Nanobody mutations against a Cytophagales plasmid stabilization protein

The target was a plasmid stabilization system protein from Cytophagales, with this sequence: MTVELTDLAEESLREIHCRFSKNKAQEVIDKILDRAATLSTLANRGRIVEELRNLNQGHRFILEGDYKIIYLQEEETVYVTDIFNMNQHPENIRKRYLSR

Its site combined helices and strands, with both nonpolar and charged side chains. The binder was a nanobody that began as: QVQLQESGGGLVQPGGSLRLSCAASGFLFSIYPMSWVRQAPGEGREWVSRISGSGSSTYYADSVKGRFTIARDNVKNTLYLLMDSLKSDDTAVYYCARGRALSPKLLELDYWGQGTQVTVSS

Predicted structure:
């Protein structure tokens, strides 16, 4: 399976890139991307994103550090749809998907 | 919008050197692997080199190993190809291309520049 980033996920990485020093930001981003790459073979093992269950689209997540890597599989492609900092209130997940 | 713009091509004698640049905009440059691909007249495209998003991993086609160096500057959003010991066989249009950030396939390239001509002639 192919793994792709959506615009929202890239925006989240841009926020991480700006939040930390250059070296720390790259370290955090590299770990997130390495973890997300495992979705090419392990996408069915993520847990359901409860905050998005009412959309009935089947969003799942896996964890890396302080982040949920939120994704949705469609056919042979896994879309990473968000990278959510768990230090925020969980309701912000819904807001990010509704504001799209 | 994703934009890639190559520069630095030109006419050079055998044994000479050139540095190609590729200016990138419209995306977070540091998370995408980048490649150089070349196309000689009347031939298909040939992959030349690839660099990871961080710059920590580099890969080269056997035909250019030891002569070419790929580099990137993630502050200036610029990709480079340093070409030394140039041969006539290196004559081609050189393209900058973006790889997919999470693809297991090293050569999946989704956006391409316009290309810059390199001509190695005595």

All structures and binding changes described here were computational predictions, not experimental observations. Numbering ran sequentially along each chain rather than by an antibody scheme. Every mutation was in the binder, and each mutant was compared with the parent, the best design up to that point.

The first mutant combined I to M at position 31 in CDR1 with P to I at position 104 in CDR3. The starting design had no reliable placement on the target, so neither residue had assignable contacts. The pair was predicted to destabilize the complex. Placement remained uncertain, leaving no structural explanation.

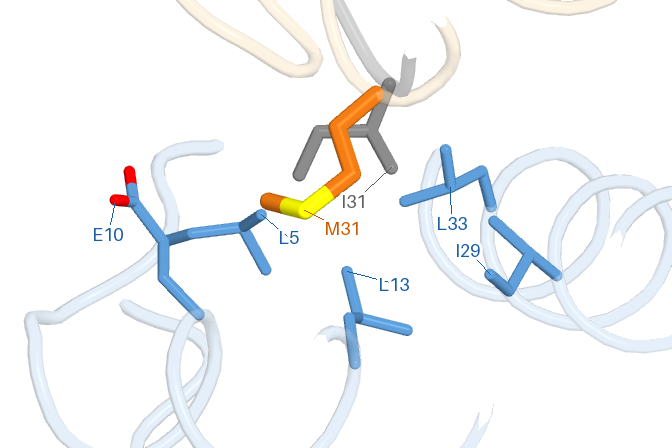
I to M at position 31 near target L5, E10, L13 and L33, with the old side chain gray, the new one orange and target residues blue. Here and below, any dashes link polar atoms that lie close in one sampled model; a bond that most other predictions lack is treated as absent in the text.

S to F at position 103 changed a CDR3 serine that also lacked defined contacts. A less stable complex was predicted, again without a dependable structure to show why.

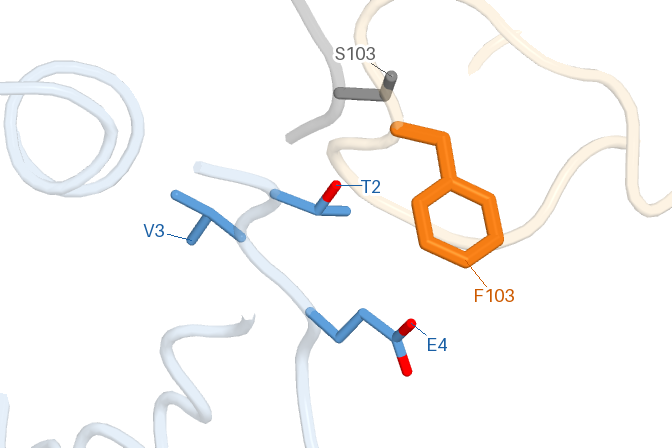
S to F at position 103, with target T2, V3 and E4.

S to I at position 30 replaced a CDR1 serine whose partners were likewise unknown. It was predicted to stabilize the complex greatly, and this mutant became the parent. The binder now took a defined position, with I30 against target H17 and Q26. The branched hydrocarbon probably offered packing surface that serine lacked.

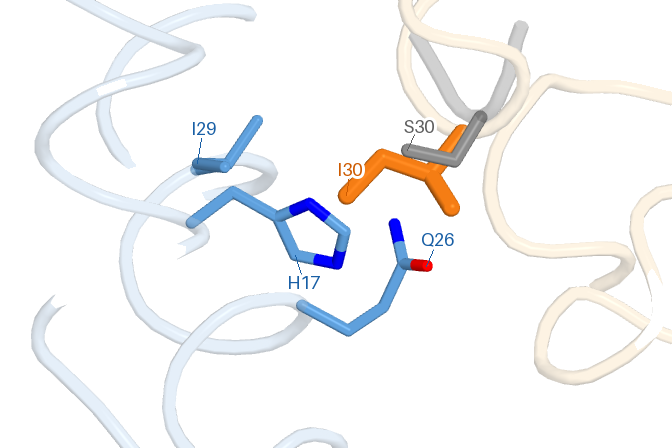
S to I at position 30, with target H17, Q26 and I29.

In CDR3, A to W at position 101 enlarged a residue that rested on target L5. The prediction was a strongly destabilized complex, and the binder could no longer be placed reliably. The indole may have been too large for the space.

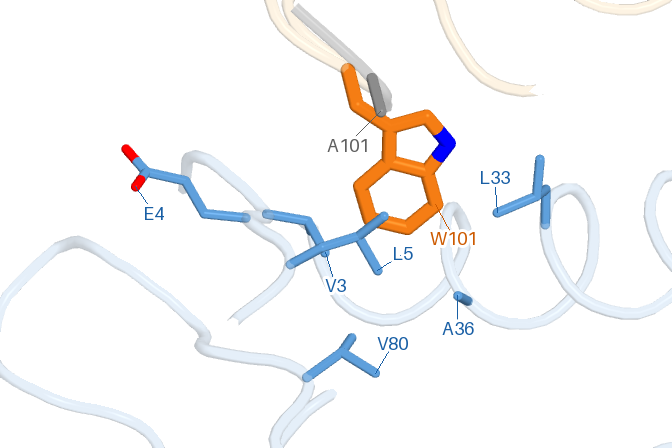
A to W at position 101, with target V3, L5, L33 and A36.

A to S at position 101 added a hydroxyl at the same contact. This was predicted to destabilize the complex. Serine still touched target L5, but a polar group probably made a poorer neighbor for leucine.

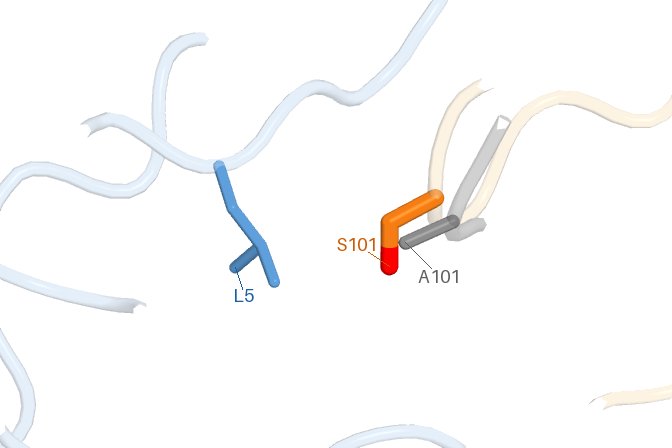
A to S at position 101, beside target L5.

F to R at position 27 in CDR1 came with S to D at position 54 in CDR2. The phenylalanine had grazed target E10 and R14, and the serine had lain against target Q26. Together the mutations were predicted to destabilize the complex severely, and no clear interface remained. Charge repulsion, from target R14 or D30 respectively, was possible, but neither mutation was tested alone.

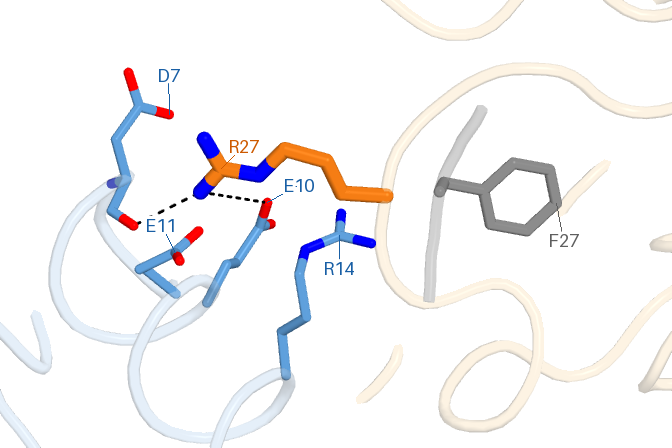
F to R at position 27, with target D7, E10, E11 and R14.

L to D at position 28 altered a CDR1 residue that nestled against target L13, R14 and H17 and hydrogen-bonded through its backbone to target E10. Marked destabilization was predicted, with no settled binding mode. Any attraction to the arginine apparently could not replace leucine's nonpolar packing.

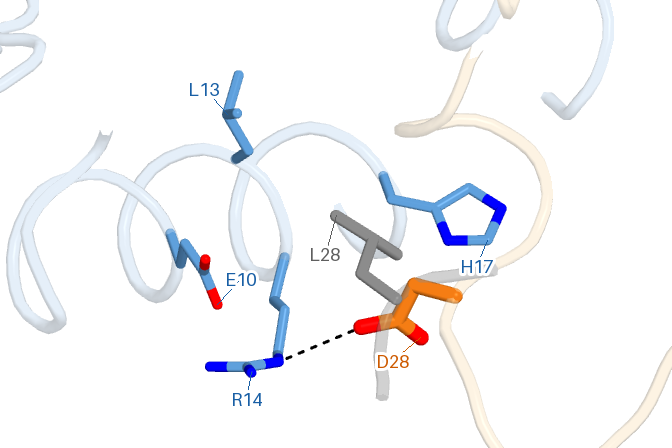
L to D at position 28, with target E10, L13, R14 and H17.

L to W at position 102 changed the CDR3 leucine lying on target V3, L5, L33 and A36. In this parent, it was predicted to destabilize the complex greatly. No trustworthy contacts emerged; perhaps the binder, as it then stood, could not seat the larger ring.

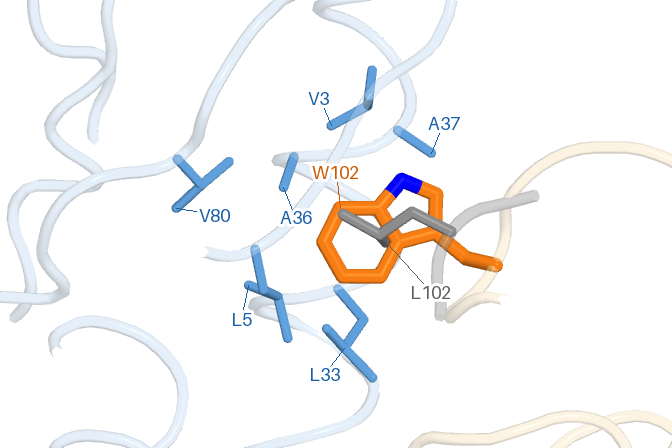
L to W at position 102, with target V3, L5, L33 and A36.

The next mutant paired I to M at position 31 with G to D at position 53 in CDR2. The isoleucine had contacted target E10, L13 and L33, while the glycine had brushed target Q26. The complex was predicted to be far less stable, and its geometry became uncertain. Either methionine's flexibility or the added bulk and charge of aspartate could have been responsible.

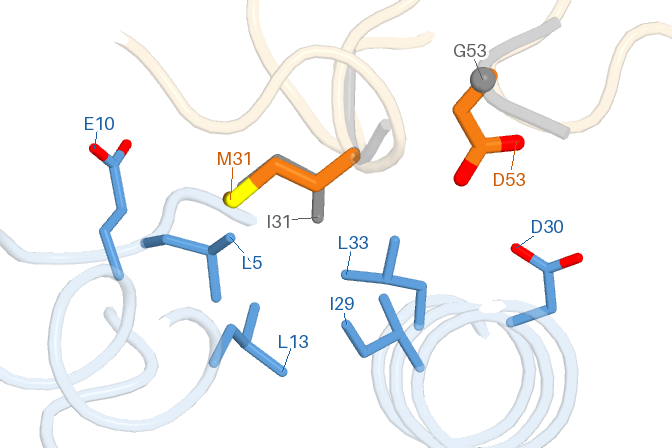
I to M at position 31 and G to D at position 53, with target E10, L13, D30 and L33.

G to S at position 53 was combined with L to Y at position 102, altering the light touch on target Q26 and the packing around target V3 and L33. Strong destabilization was predicted, without a reliable arrangement. Tyrosine's hydroxyl might have suited the nonpolar patch poorly, or CDR2 might have needed glycine's backbone freedom.

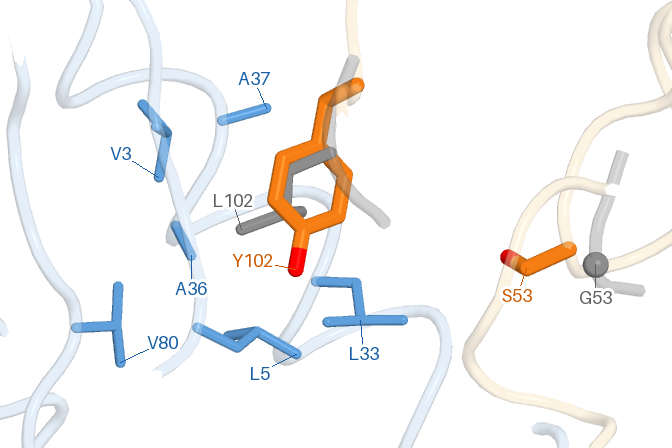
L to Y at position 102 and G to S at position 53, with target V3, L5, L33 and A36.

L to T at position 28 and I to D at position 30 replaced CDR1 residues that together covered target L13, R14, H17 and Q26. They were predicted to destabilize the complex heavily, and the binder lost its defined position. Reduced hydrophobic packing on the helices was a likely cause, though each mutation's share was unknown.

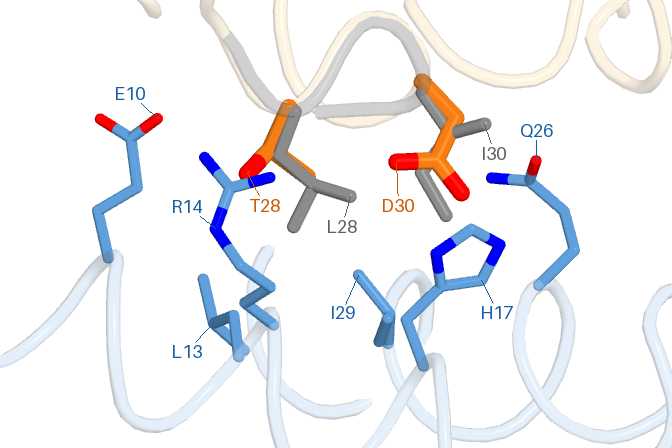
L to T at position 28 and I to D at position 30, overlaid on the parent's pose, with target L13, R14, H17 and Q26.

I to F at position 31 put a ring where isoleucine met target E10, L13 and L33. A large loss of stability was predicted, and the new contacts could not be assigned. The result suggested that shape mattered here as well as hydrophobicity.

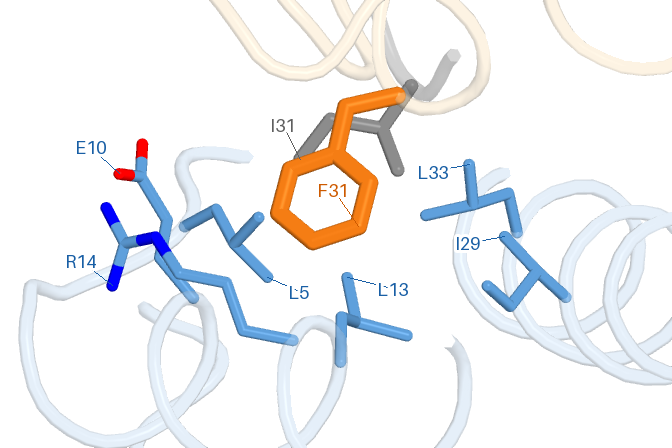
I to F at position 31, with target L5, E10, L13 and L33.

A to V at position 101 added two methyl groups to the residue touching target L5. It was predicted to stabilize the complex and was carried forward with I30. Valine reached both L5 and L33 of the target, although binder L102 lost its contact with target L5. A modest nonpolar side chain seemed to fill the space without serine's polarity or tryptophan's bulk.

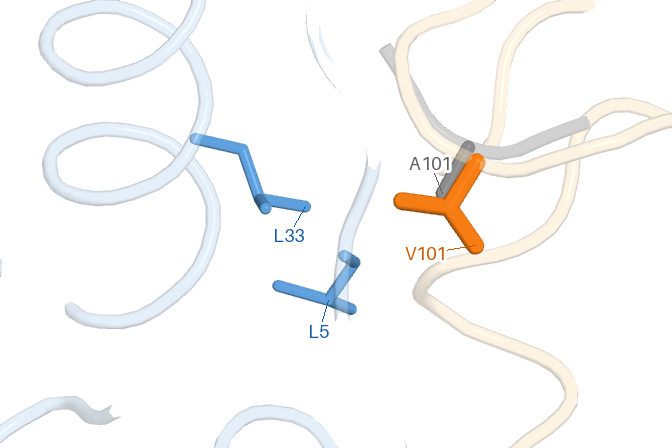
A to V at position 101, with target L5 and L33.

R to S at position 100 accompanied L to N at position 102, both in CDR3. The arginine had skimmed target T2, V3 and E4, and the leucine now sat on target V3, L33 and A37. This mutant was predicted to destabilize the complex sharply and gave no dependable interface. An amide on that nonpolar patch was a plausible cause, but its effect was not isolated.

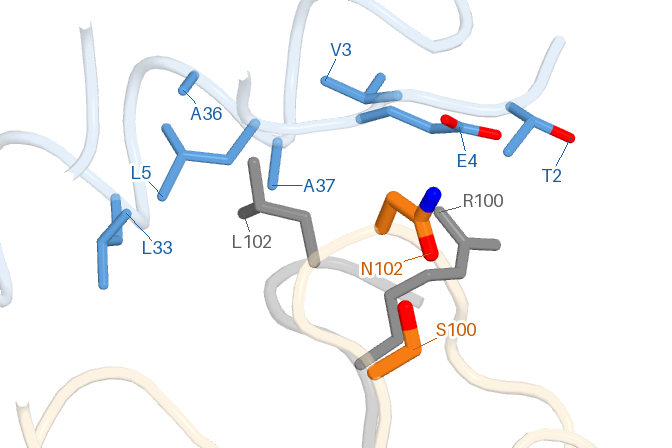
L to N at position 102 and R to S at position 100, overlaid on the parent's pose, with target V3, E4, L33 and A37.

I to V at position 31 trimmed one carbon from the side chain touching target E10, L13 and L33. Destabilization was predicted. Valine retained only the L33 contact, so it was probably too short to bridge the helices.

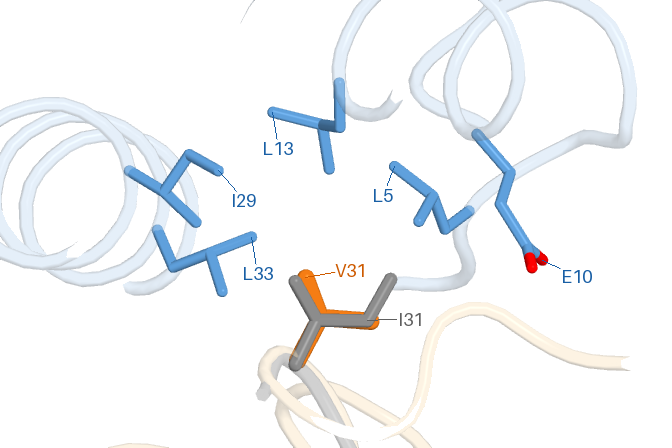
I to V at position 31, with target E10, L13 and L33.

I to N at position 31 changed that same bridging residue, while S to Y at position 54 replaced a serine in faint contact with target Q26 and D30. The combination was predicted to destabilize the complex greatly, leaving the binder's placement unclear. Lost nonpolar packing, crowding by tyrosine or both could have explained it.

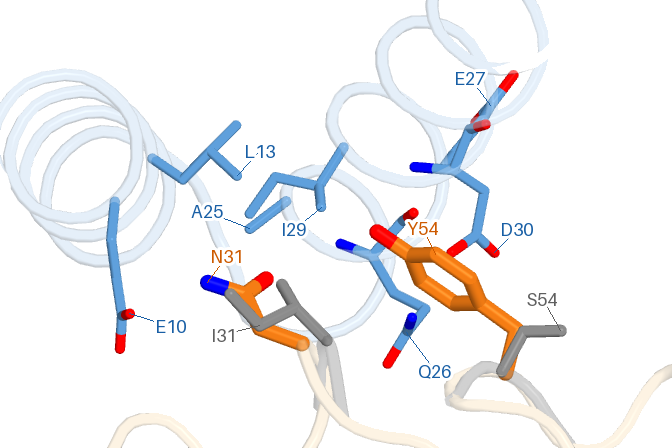
I to N at position 31 and S to Y at position 54, overlaid on the parent's pose, with target E10, L13, Q26 and D30.

R to L at position 100 removed the charge lying loosely beside target T2, V3 and E4. Predicted stability was essentially unchanged, and the parent was kept. Leucine made no persistent target contact, suggesting that arginine had contributed little in this parent.

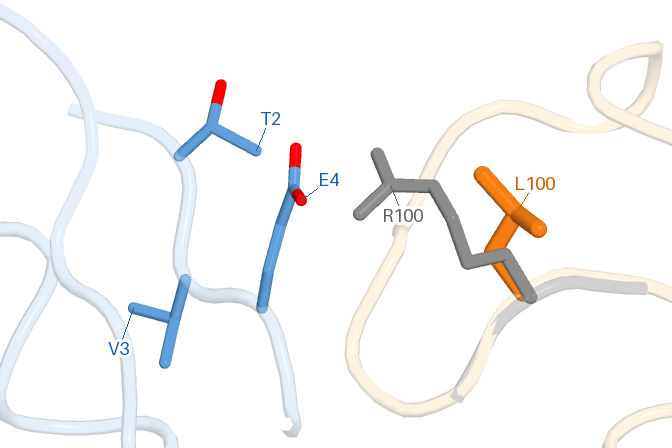
R to L at position 100, with target T2, V3 and E4.

S to E at position 57 in CDR2 was paired with L to W at position 102. The serine had no lasting target contact, and the leucine touched target V3, L33 and A37. The pair was predicted to stabilize the complex, and both mutations were kept. Binder E57 still had no steady partner, but W102 spread across target V3, E4, L5, L33, A36, A37 and V80 and hydrogen-bonded to the L33 backbone. Binder L28 gained packing and a backbone hydrogen bond with target E10, while binder I31 lost touch with target L13. The broad ring plausibly helped, but given its earlier result, it apparently depended on binder V101, E57 or both.

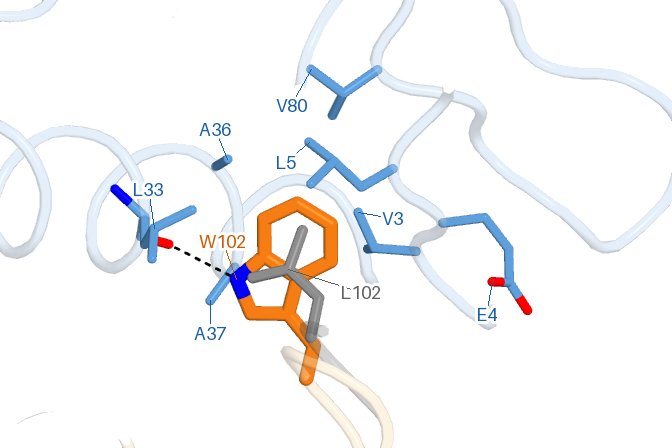
L to W at position 102, with target V3, E4, L5, L33, A36, A37 and V80.

That mutant was the best design overall, predicted to form a far more stable complex than the starting nanobody, with a confidently modelled interface. Its sequence was: QVQLQESGGGLVQPGGSLRLSCAASGFLFIIYPMSWVRQAPGEGREWVSRISGSGSETYYADSVKGRFTIARDNVKNTLYLLMDSLKSDDTAVYYCARGRVWSPKLLELDYWGQGTQVTVSS

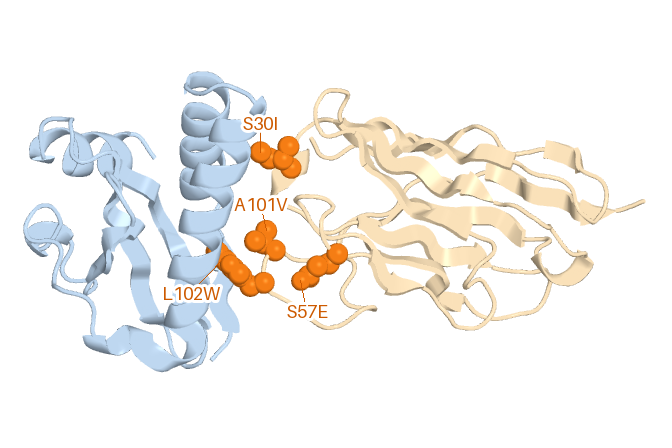
The whole complex, target pale blue and binder pale orange, with the changed binder side chains I30, E57, V101 and W102 as orange spheres.

The predictions favored nonpolar packing from two loops. In CDR1, they favored branched aliphatic side chains against the helices: L28 on target L13, R14 and H17, I30 on target H17 and Q26, and I31 on target E10 and L33. In CDR3, they favored a compact valine at 101 and a large hydrophobic residue at 102 on the patch around target V3, L33 and A37, with tryptophan succeeding only alongside V101 and E57. Around this core, binder Y32 and N74 hydrogen-bonded to target E10 and Q26 respectively, and binder R100 formed a salt bridge with target E4, though none of these was probed in the best design.

The predictions disfavored aspartate at 28, a shorter or aromatic residue at 31, and a polar or very bulky one at 101. Polar replacements for I30 or L102 and larger residues at 53 or 54 also fared poorly, although that evidence came only from paired mutations.